# Editing a nanobody against a Shewanella DUF4440 protein

The starting design was a 125-residue nanobody directed at a DUF4440 domain-containing protein from Shewanella. All structures and effects described here were computed by comparing modelled complexes, and none was measured.

Target sequence: MKPRKIVTLLTGLSLLFSAGQSSLLFAHGDEKHTTEPTAFIGMETAPAKRVQQFHQALKAGDEAIVKQLLTEDVLIYEGGNAERSLADYASHHMGADMAYLKNLTITLKEQQVKVVGDIAISTAISHATGEYKGKQIDSTAMETIVLSKQHDGSWKIIHIHWS

Starting nanobody: QVQLVESGGGLVQAGGSLRLACIASGRTDLIALAAWFRQAPGKEREFVAAIKWKGGNTYYGESVKGRFTISRDNAKNTVYLQMNRLKPEDTAVYFCAAVLIDIALLAFPLLWFFWGQGTQVTVSS

The predicted pose of the binder on its target:
Amino acid sequence: MKPRKIVTLLTGLSLLFSAGQSSLLFAHGDEKHTTEPTAFIGMETAPAKRVQQFHQALKAGDEAIVKQLLTEDVLIYEGGNAERSLADYASHHMGADMAYLKNLTITLKEQQVKVVGDIAISTAISHATGEYKGKQIDSTAMETIVLSKQHDGSWKIIHIHWS
Amino acid sequence: QVQLVESGGGLVQAGGSLRLACIASGRTDLIALAAWFRQAPGKEREFVAAIKWKGGNTYYGESVKGRFTISRDNAKNTVYLQMNRLKPEDTAVYFCAAVLIDIALLAFPLLWFFWGQGTQVTVSS
Repeated sequence: MKPRKIVTLLTGLSLLFSAGQSSLLFAHGDEKHTTEPTAFIGMETAPAKRVQQFHQALKAGDEAIVKQLLTEDVLIYEGGNAERSLADYASHHMGADMAYLKNLTITLKEQQVKVVGDIAISTAISHATGEYKGKQIDSTAMETIVLSKQHDGSWKIIHIHWS
Repeated sequence: QVQLVESGGGLVQAGGSLRLACIASGRTDLIALAAWFRQAPGKEREFVAAIKWKGGNTYYGESVKGRFTISRDNAKNTVYLQMNRLKPEDTAVYFCAAVLIDIALLAFPLLWFFWGQGTQVTVSS
């Protein structure tokens, strides 16, 4: 039998990969096209400042500040695991996060913050490099944070998804 | 967590030089980047220069490249800005800034978390 149809299928897959590259037209472009300043939107808002404070506090290992920024019933999803309270996150995961981040170089690559009434959504991409427990780290993390305006007007984190 | 205090501003004639200093205190062991920004009357805050706390890589705004030098004295937790061949358009309040998390867009003031109070530089013709 002649494998001509197999060649056609492979050609089609190549086109899909090309279309995937070209469909960046819009999910990708070169770094200049998608980065400054359109990579950073809503950064002047109060919830954006809360997320910045959260990132700085985690990097610094400041448990007291981290706890002030999260609601008691915060939901945190990461890697097939979920914490469903601040107490649960604080019992193990928070300390592990702080230990992991402590000596790594963490670079914030993009962040967008949208505010809709009393809810804000922050989406961010960061890059981690360095060494942790004898292993070289060179990874990209994606983060979604949902914040809610409290009755006193302050913003607190109610949900985090890390991937 | 980090406090920054600038000094060294003043009045100088065009063509002259000044050296600014920014003394960092607090959790200075965790600083990822330090920078100088400036703000002239009626203008937005403009990136001047940045330095990586580890490794010492330096970055400059286009308007100051070749004239200004950023440096760090490890022993004093101090960041310097050496400003040479000053022009009247360099007149501004100069601010020191720092972050504990590295940032991809150095020239975007909203990403810098810790700030000093600023020091005035005036360049007369």

Numbering runs sequentially along each chain rather than following an antibody scheme. Target residues are marked as such, and all others belong to the nanobody.

CDR3 made most of the starting contacts. L100, I101 and F113 lay against the target helix spanning Q52 to A60, joined by R27 and L30 from CDR1. D102 and A104 paired their backbone with the target's I106–L108 segment, while L105, F108, L110 and L111 covered the target loop bearing F40, M43 and E44. This design served as the current lead at the outset.

## 1. I103N and A104S

I103 only grazed target T107 and L108, while A104 shared a backbone hydrogen bond with target L108 and rested on target K109. The mutant came out far behind in the prediction and was dropped. It had no reliable pose, so the cause is uncertain, though adjacent polar substitutions may have unsettled the loop.

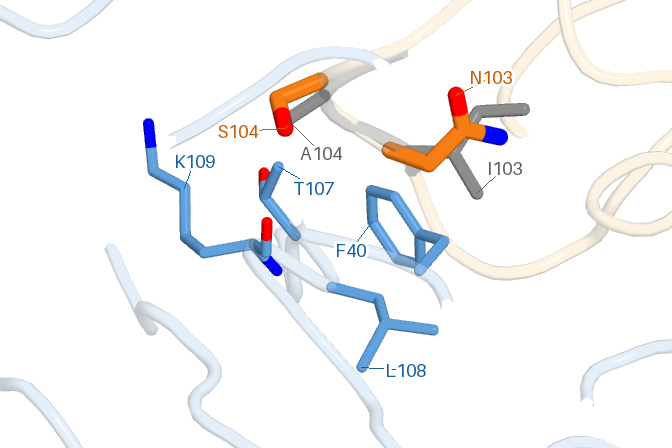
I103N and A104S overlaid on the earlier pose near target T107, L108 and K109, with old side chains gray, new ones orange and target residues blue. Each close-up shows one of several predicted models, with close polar atoms joined by dashes; the discussion ignores those that don't recur across predictions.

## 2. I101P and F108Y

I101 lay against target K59 and I106, and F108 against target F40 and M43. Predicted affinity decreased sharply, leaving the lead unchanged. No convincing complex emerged. Proline restricts the backbone and may have distorted the pairing at neighbouring D102, although the tyrosine could also have contributed.

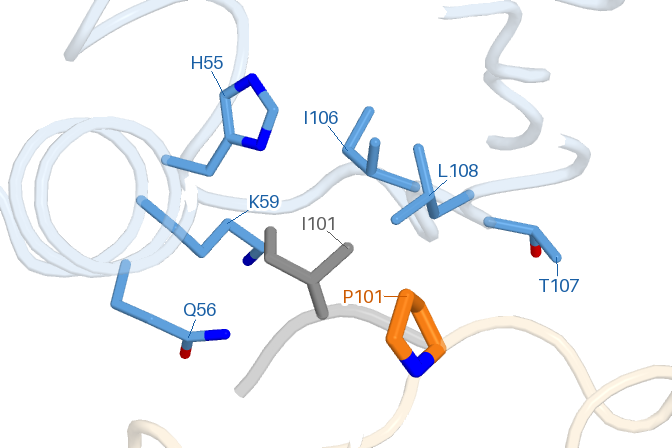
I101P overlaid on the earlier pose, with target H55, K59 and I106.

## 3. L30D and L100K

L30 touched target A60, while L100 rested on target Q56 and hydrogen-bonded to it through its backbone. These edits were predicted to weaken binding greatly and were discarded. The nanobody could not be placed with confidence, plausibly because charged groups are costly to bury where leucines had been.

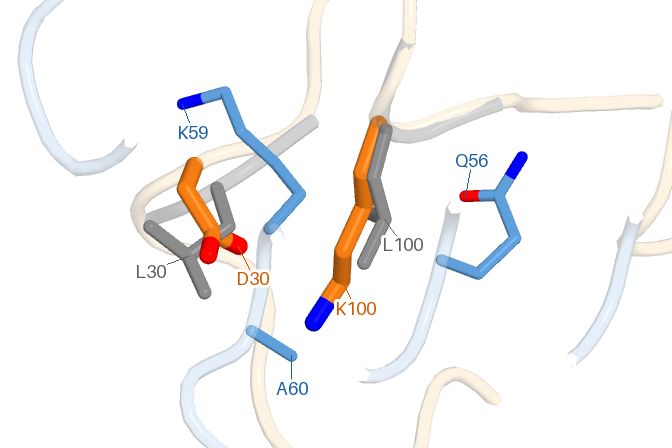
L30D and L100K overlaid on the earlier pose beside target Q56, K59 and A60.

## 4. R27S and F114W

R27 hydrogen-bonded to the backbone of target A60, and F114 just brushed target Q56. The modelled interaction got much weaker, so neither edit was kept. The pose was uncertain. Serine probably lacked arginine's reach, and tryptophan may have needed more room.

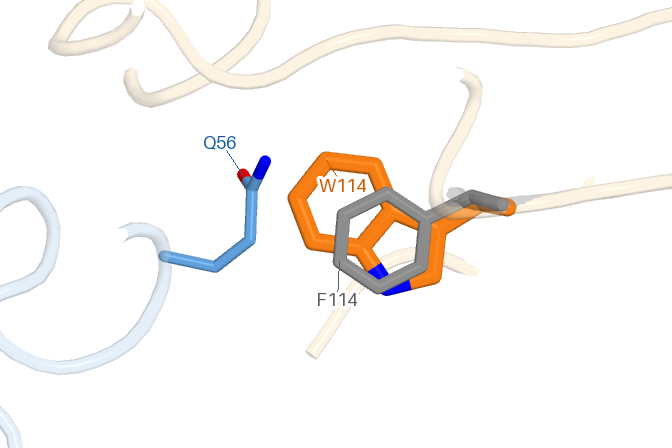
F114W overlaid on the earlier pose next to target Q56.

## 5. I101V and L105H

I101 contacted target K59 and I106, and L105 leaned on target F40. The lead stayed, as this mutant fell well behind in the prediction. It yielded no dependable pose. Shortening one side chain and making the other polar may have eroded two hydrophobic contacts at once.

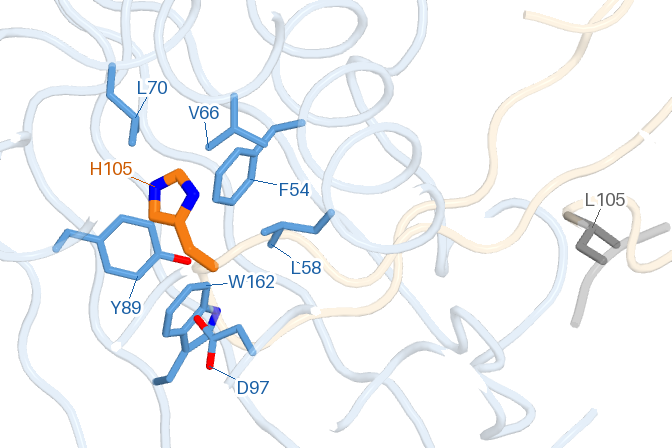
L105H overlaid on the earlier pose, with target F54, L58 and Y89.

## 6. A104S and F108N

A104 paired with the backbone of target L108 and touched target K109, while F108 covered target F40 and M43. The mutant came out ahead in the prediction and became the current lead, carrying both edits forward.

In a shifted pose, S104 hydrogen-bonded to the backbone of target K109, and N108 had no lasting contact. L100 gained packing on target K59, and F114 on target Q56. This repositioning may have outweighed the lost aromatic contact. A104S had also appeared in mutant 1, so serine alone did not guarantee a gain.

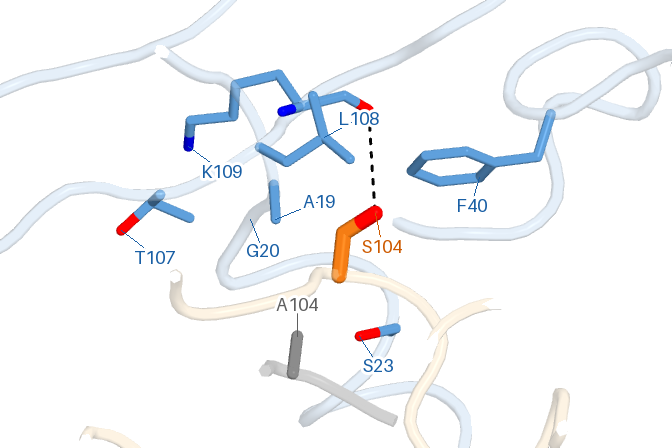
A104S with target T107, L108 and K109.

## 7. Y59S and S104A

Y59 in CDR2 had no persistent target contact, and S104 bonded to the backbone of target K109. A steep decrease in predicted affinity followed, and the lead was retained.

A104 regained its backbone bond to target L108 and touched target F40, while S59 stayed out of contact. As the pose moved, L110 lost target M43 and Q52, and F114 lost target Q56. The serine may have steadied the lead's pose, but an indirect effect of Y59S remains possible.

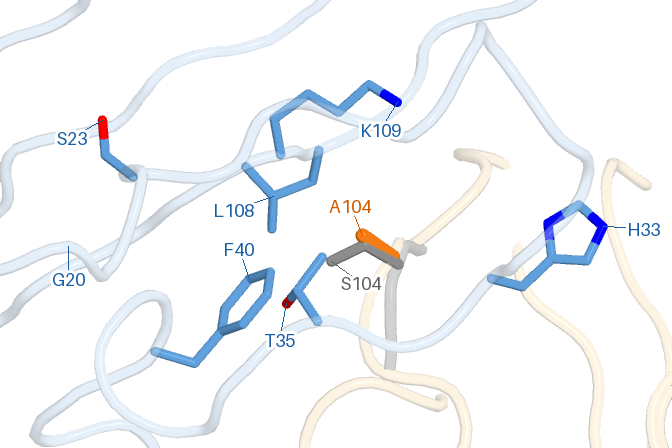
S104A with target F40, L108 and K109.

## 8. L30Q and F114N

L30 sat against target A60 and K102, and F114 against target Q56. The pair was predicted to weaken binding substantially and was set aside.

Q30 found a hydrogen bond to the backbone of target K59, but N114 made no stable contact. The pose shifted, costing S104 its bond to target K109 and L110 its contacts with target M43 and Q52. One new polar bond apparently could not repay those losses.

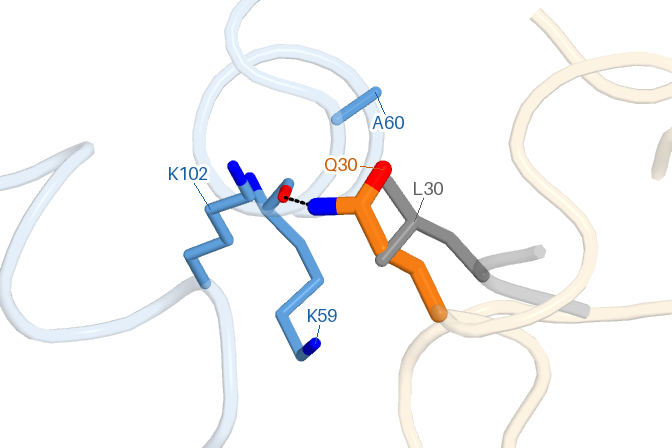
L30Q with target K59, A60 and K102.

## 9. D102Y and S104F

D102 paired with the backbone of target I106 and L108 and rested on target T107, while S104 bonded to target K109. The modelled interaction became far weaker, and the edits went no further. No trustworthy pose remained. Two aromatic rings may have crowded a segment where the backbones must approach closely.

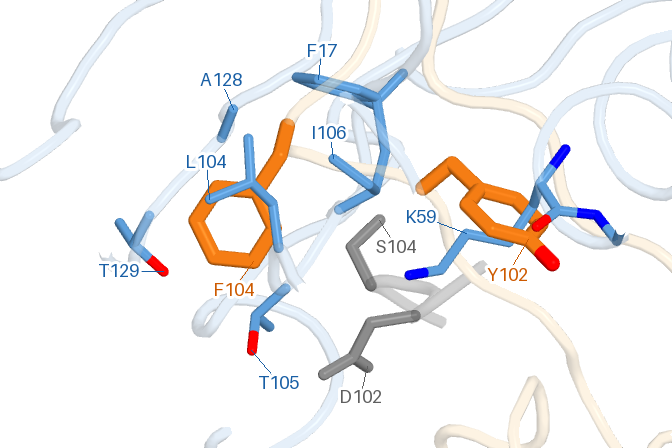
D102Y and S104F overlaid on the earlier pose, with target F17, T105 and I106.

## 10. D102P and F114P

D102 supplied the backbone pairing with target I106 and L108, and F114 lay on target Q56. This mutant finished far behind the current lead in the prediction and was dropped. Its placement was unresolved. Proline has no backbone NH to donate, which probably disrupted the pairing at position 102, though F114P may have added to the loss.

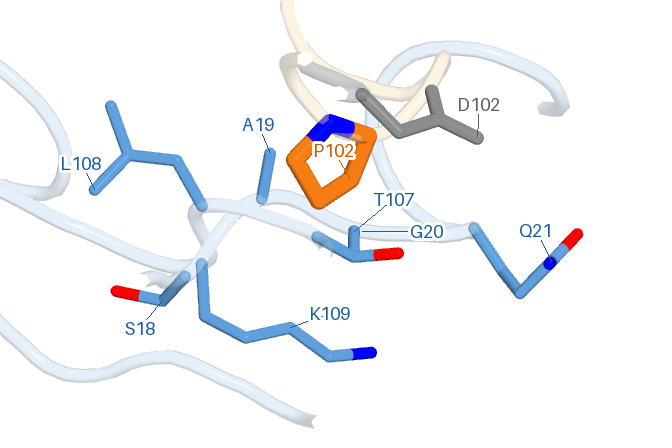
D102P overlaid on the earlier pose near target T107, L108 and K109.

## 11. L30W and L100T

L30 contacted target A60 and K102. L100 touched target K59 and A60, with a backbone bond to target Q56. Predicted affinity decreased markedly, so both leucines stayed. With no credible pose, one can only suspect that tryptophan was too bulky or threonine too short for this helix surface.

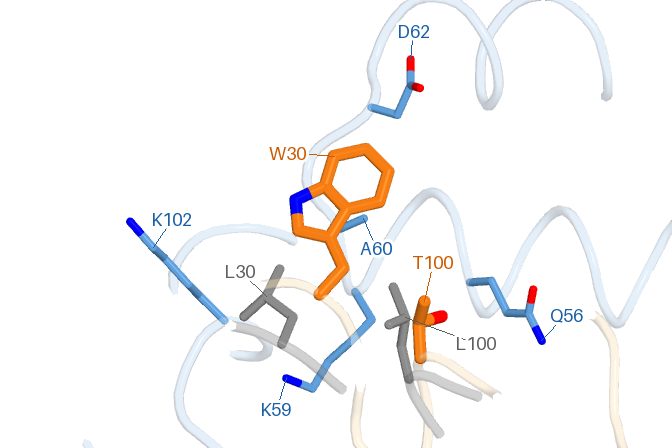
L30W and L100T with target Q56, K59, A60 and K102.

## 12. L100F and L106D

L100 lay on target K59 and A60 and bonded to target Q56, whereas L106 had no regular target contact. The mutant came out behind in the prediction, though less severely than mutant 11, and was not kept.

F100 preserved the backbone bond and packed on target Q56 and A60, but no longer on target K59. D106 touched target F40. The altered pose separated S104 from target K109, L105 from target F40 and F114 from target Q56, losses that likely outweighed the additions.

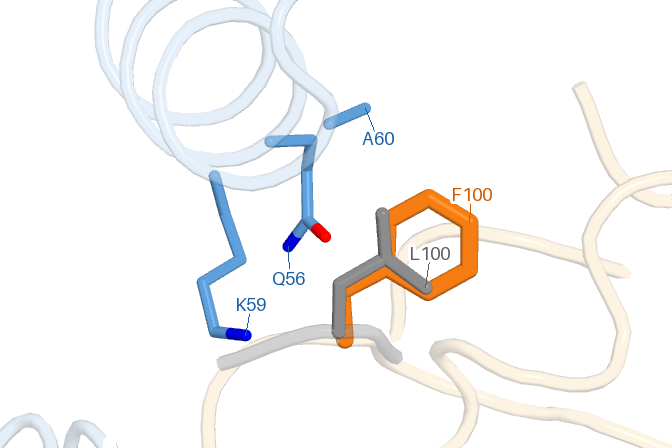
L100F with target Q56, K59 and A60.

## 13. L100I and L111M

L100 contacted target Q56, K59 and A60, while L111 covered target F40 and M43 and made a backbone bond to target Q52. The prediction was for much weaker binding, and the lead held.

I100 merely packed on target Q56, and M111 only on target F40. Both backbone bonds disappeared, as did I101's contact with target H55. Since both replacements were hydrophobic, shape seems to have mattered: isoleucine branches nearer the backbone than leucine, and methionine is unbranched.

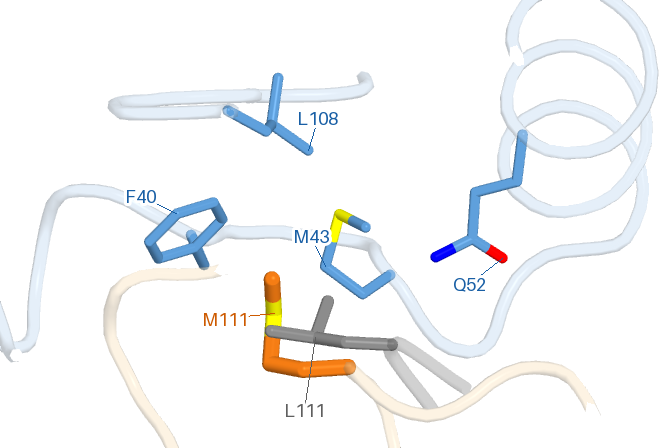
L111M with target F40, M43 and Q52.

## 14. D102N and S104D

D102 paired with target I106 and L108 and touched target T107, and S104 bonded to the backbone of target K109. Predicted affinity was essentially unchanged, and the current lead remained.

N102 kept these contacts, suggesting that they did not require a charge. D104 formed a salt bridge with target K109 in place of the hydrogen bond, and L100 gained packing on target Q56. Exposed salt bridges often add little because water competes for both partners.

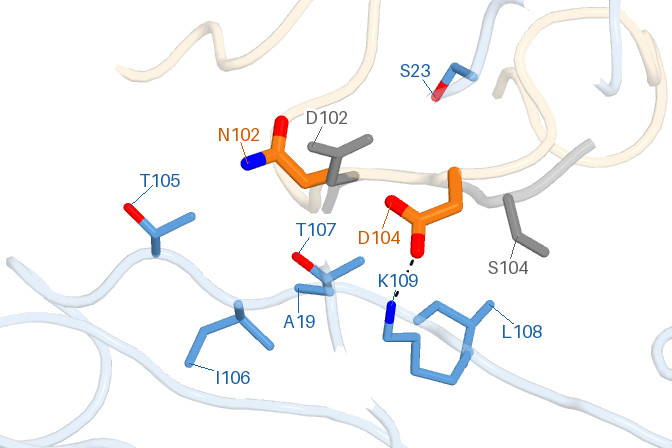
D102N and S104D with target I106, T107, L108 and K109.

## 15. A32E and K52R

Neither A32 in CDR1 nor K52 in CDR2 touched the target consistently. Together the edits were predicted to strengthen binding, and both passed into a new lead.

E32 only skimmed target T105, and R52 made no steady contact. The pose adjusted, with D102 gaining a hydrogen bond to target T107 and S104 losing its bond to target K109. The edited residues' contacts did not explain the gain, which may have come from indirect repositioning of CDR3.

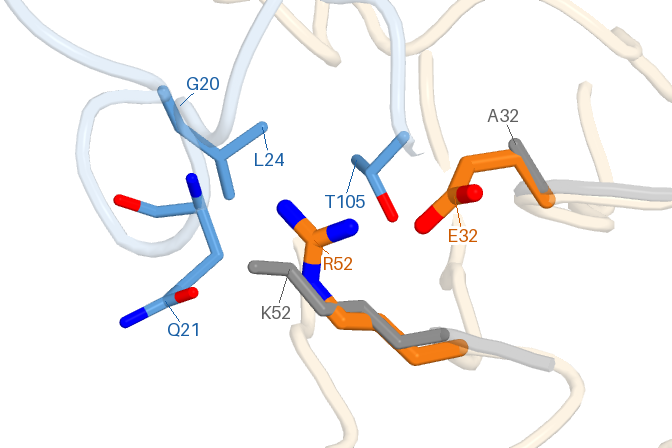
A32E and K52R with target G20, Q21, L24 and T105.

## 16. Y59H and L110I

Y59 had no sustained target contact, while L110 rested on target M43 and E44 and bonded through its backbone to target Q52. The modelled interaction weakened drastically, and both edits were rejected. No reliable pose was found. Isoleucine's branching may have disturbed the backbone bond, although both mutants that replaced Y59 fared poorly.

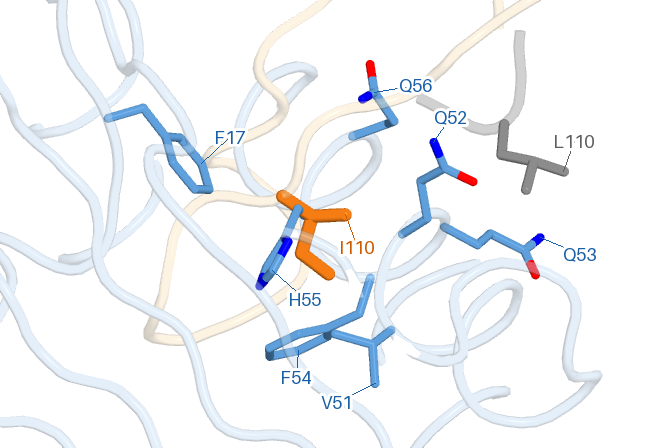
L110I overlaid on the earlier pose near target Q52, Q53 and Q56.

## What the target wants from a binder

The best design was mutant 15, carrying A32E, K52R, A104S and F108N. It had a confidently modelled interface and came out far ahead of the start in the prediction.

Final nanobody: QVQLVESGGGLVQAGGSLRLACIASGRTDLIELAAWFRQAPGKEREFVAAIRWKGGNTYYGESVKGRFTISRDNAKNTVYLQMNRLKPEDTAVYFCAAVLIDISLLANPLLWFFWGQGTQVTVSS

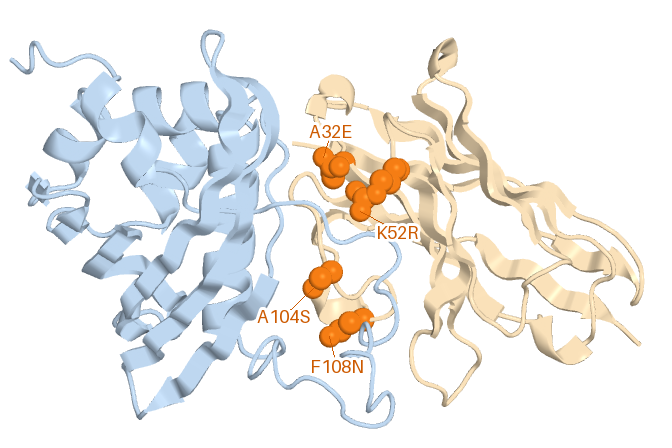
The final complex, with the target pale blue, the nanobody pale orange and side chains differing from the start as orange spheres.

Because edits came in pairs, preferences at single positions remain inferences. The predictions favor hydrophobic coverage of the target's Q52–A60 helix, using leucines at 30 and 100, isoleucine at 101 and phenylalanines at 113 and 114, with R27 reaching the backbone of target A60. On the target's F40–E44 loop they favor leucines at 105, 110 and 111, with no need for an aromatic residue at 108.

Beside target I106–K109, they favor intact backbone pairing and compact polar side chains, such as aspartate or asparagine at 102 and serine or aspartate at 104. They disfavor proline or bulky rings in that segment, polar or charged replacements for the helix-facing leucines, and even conservative changes to leucine's shape at 100, 110 and 111.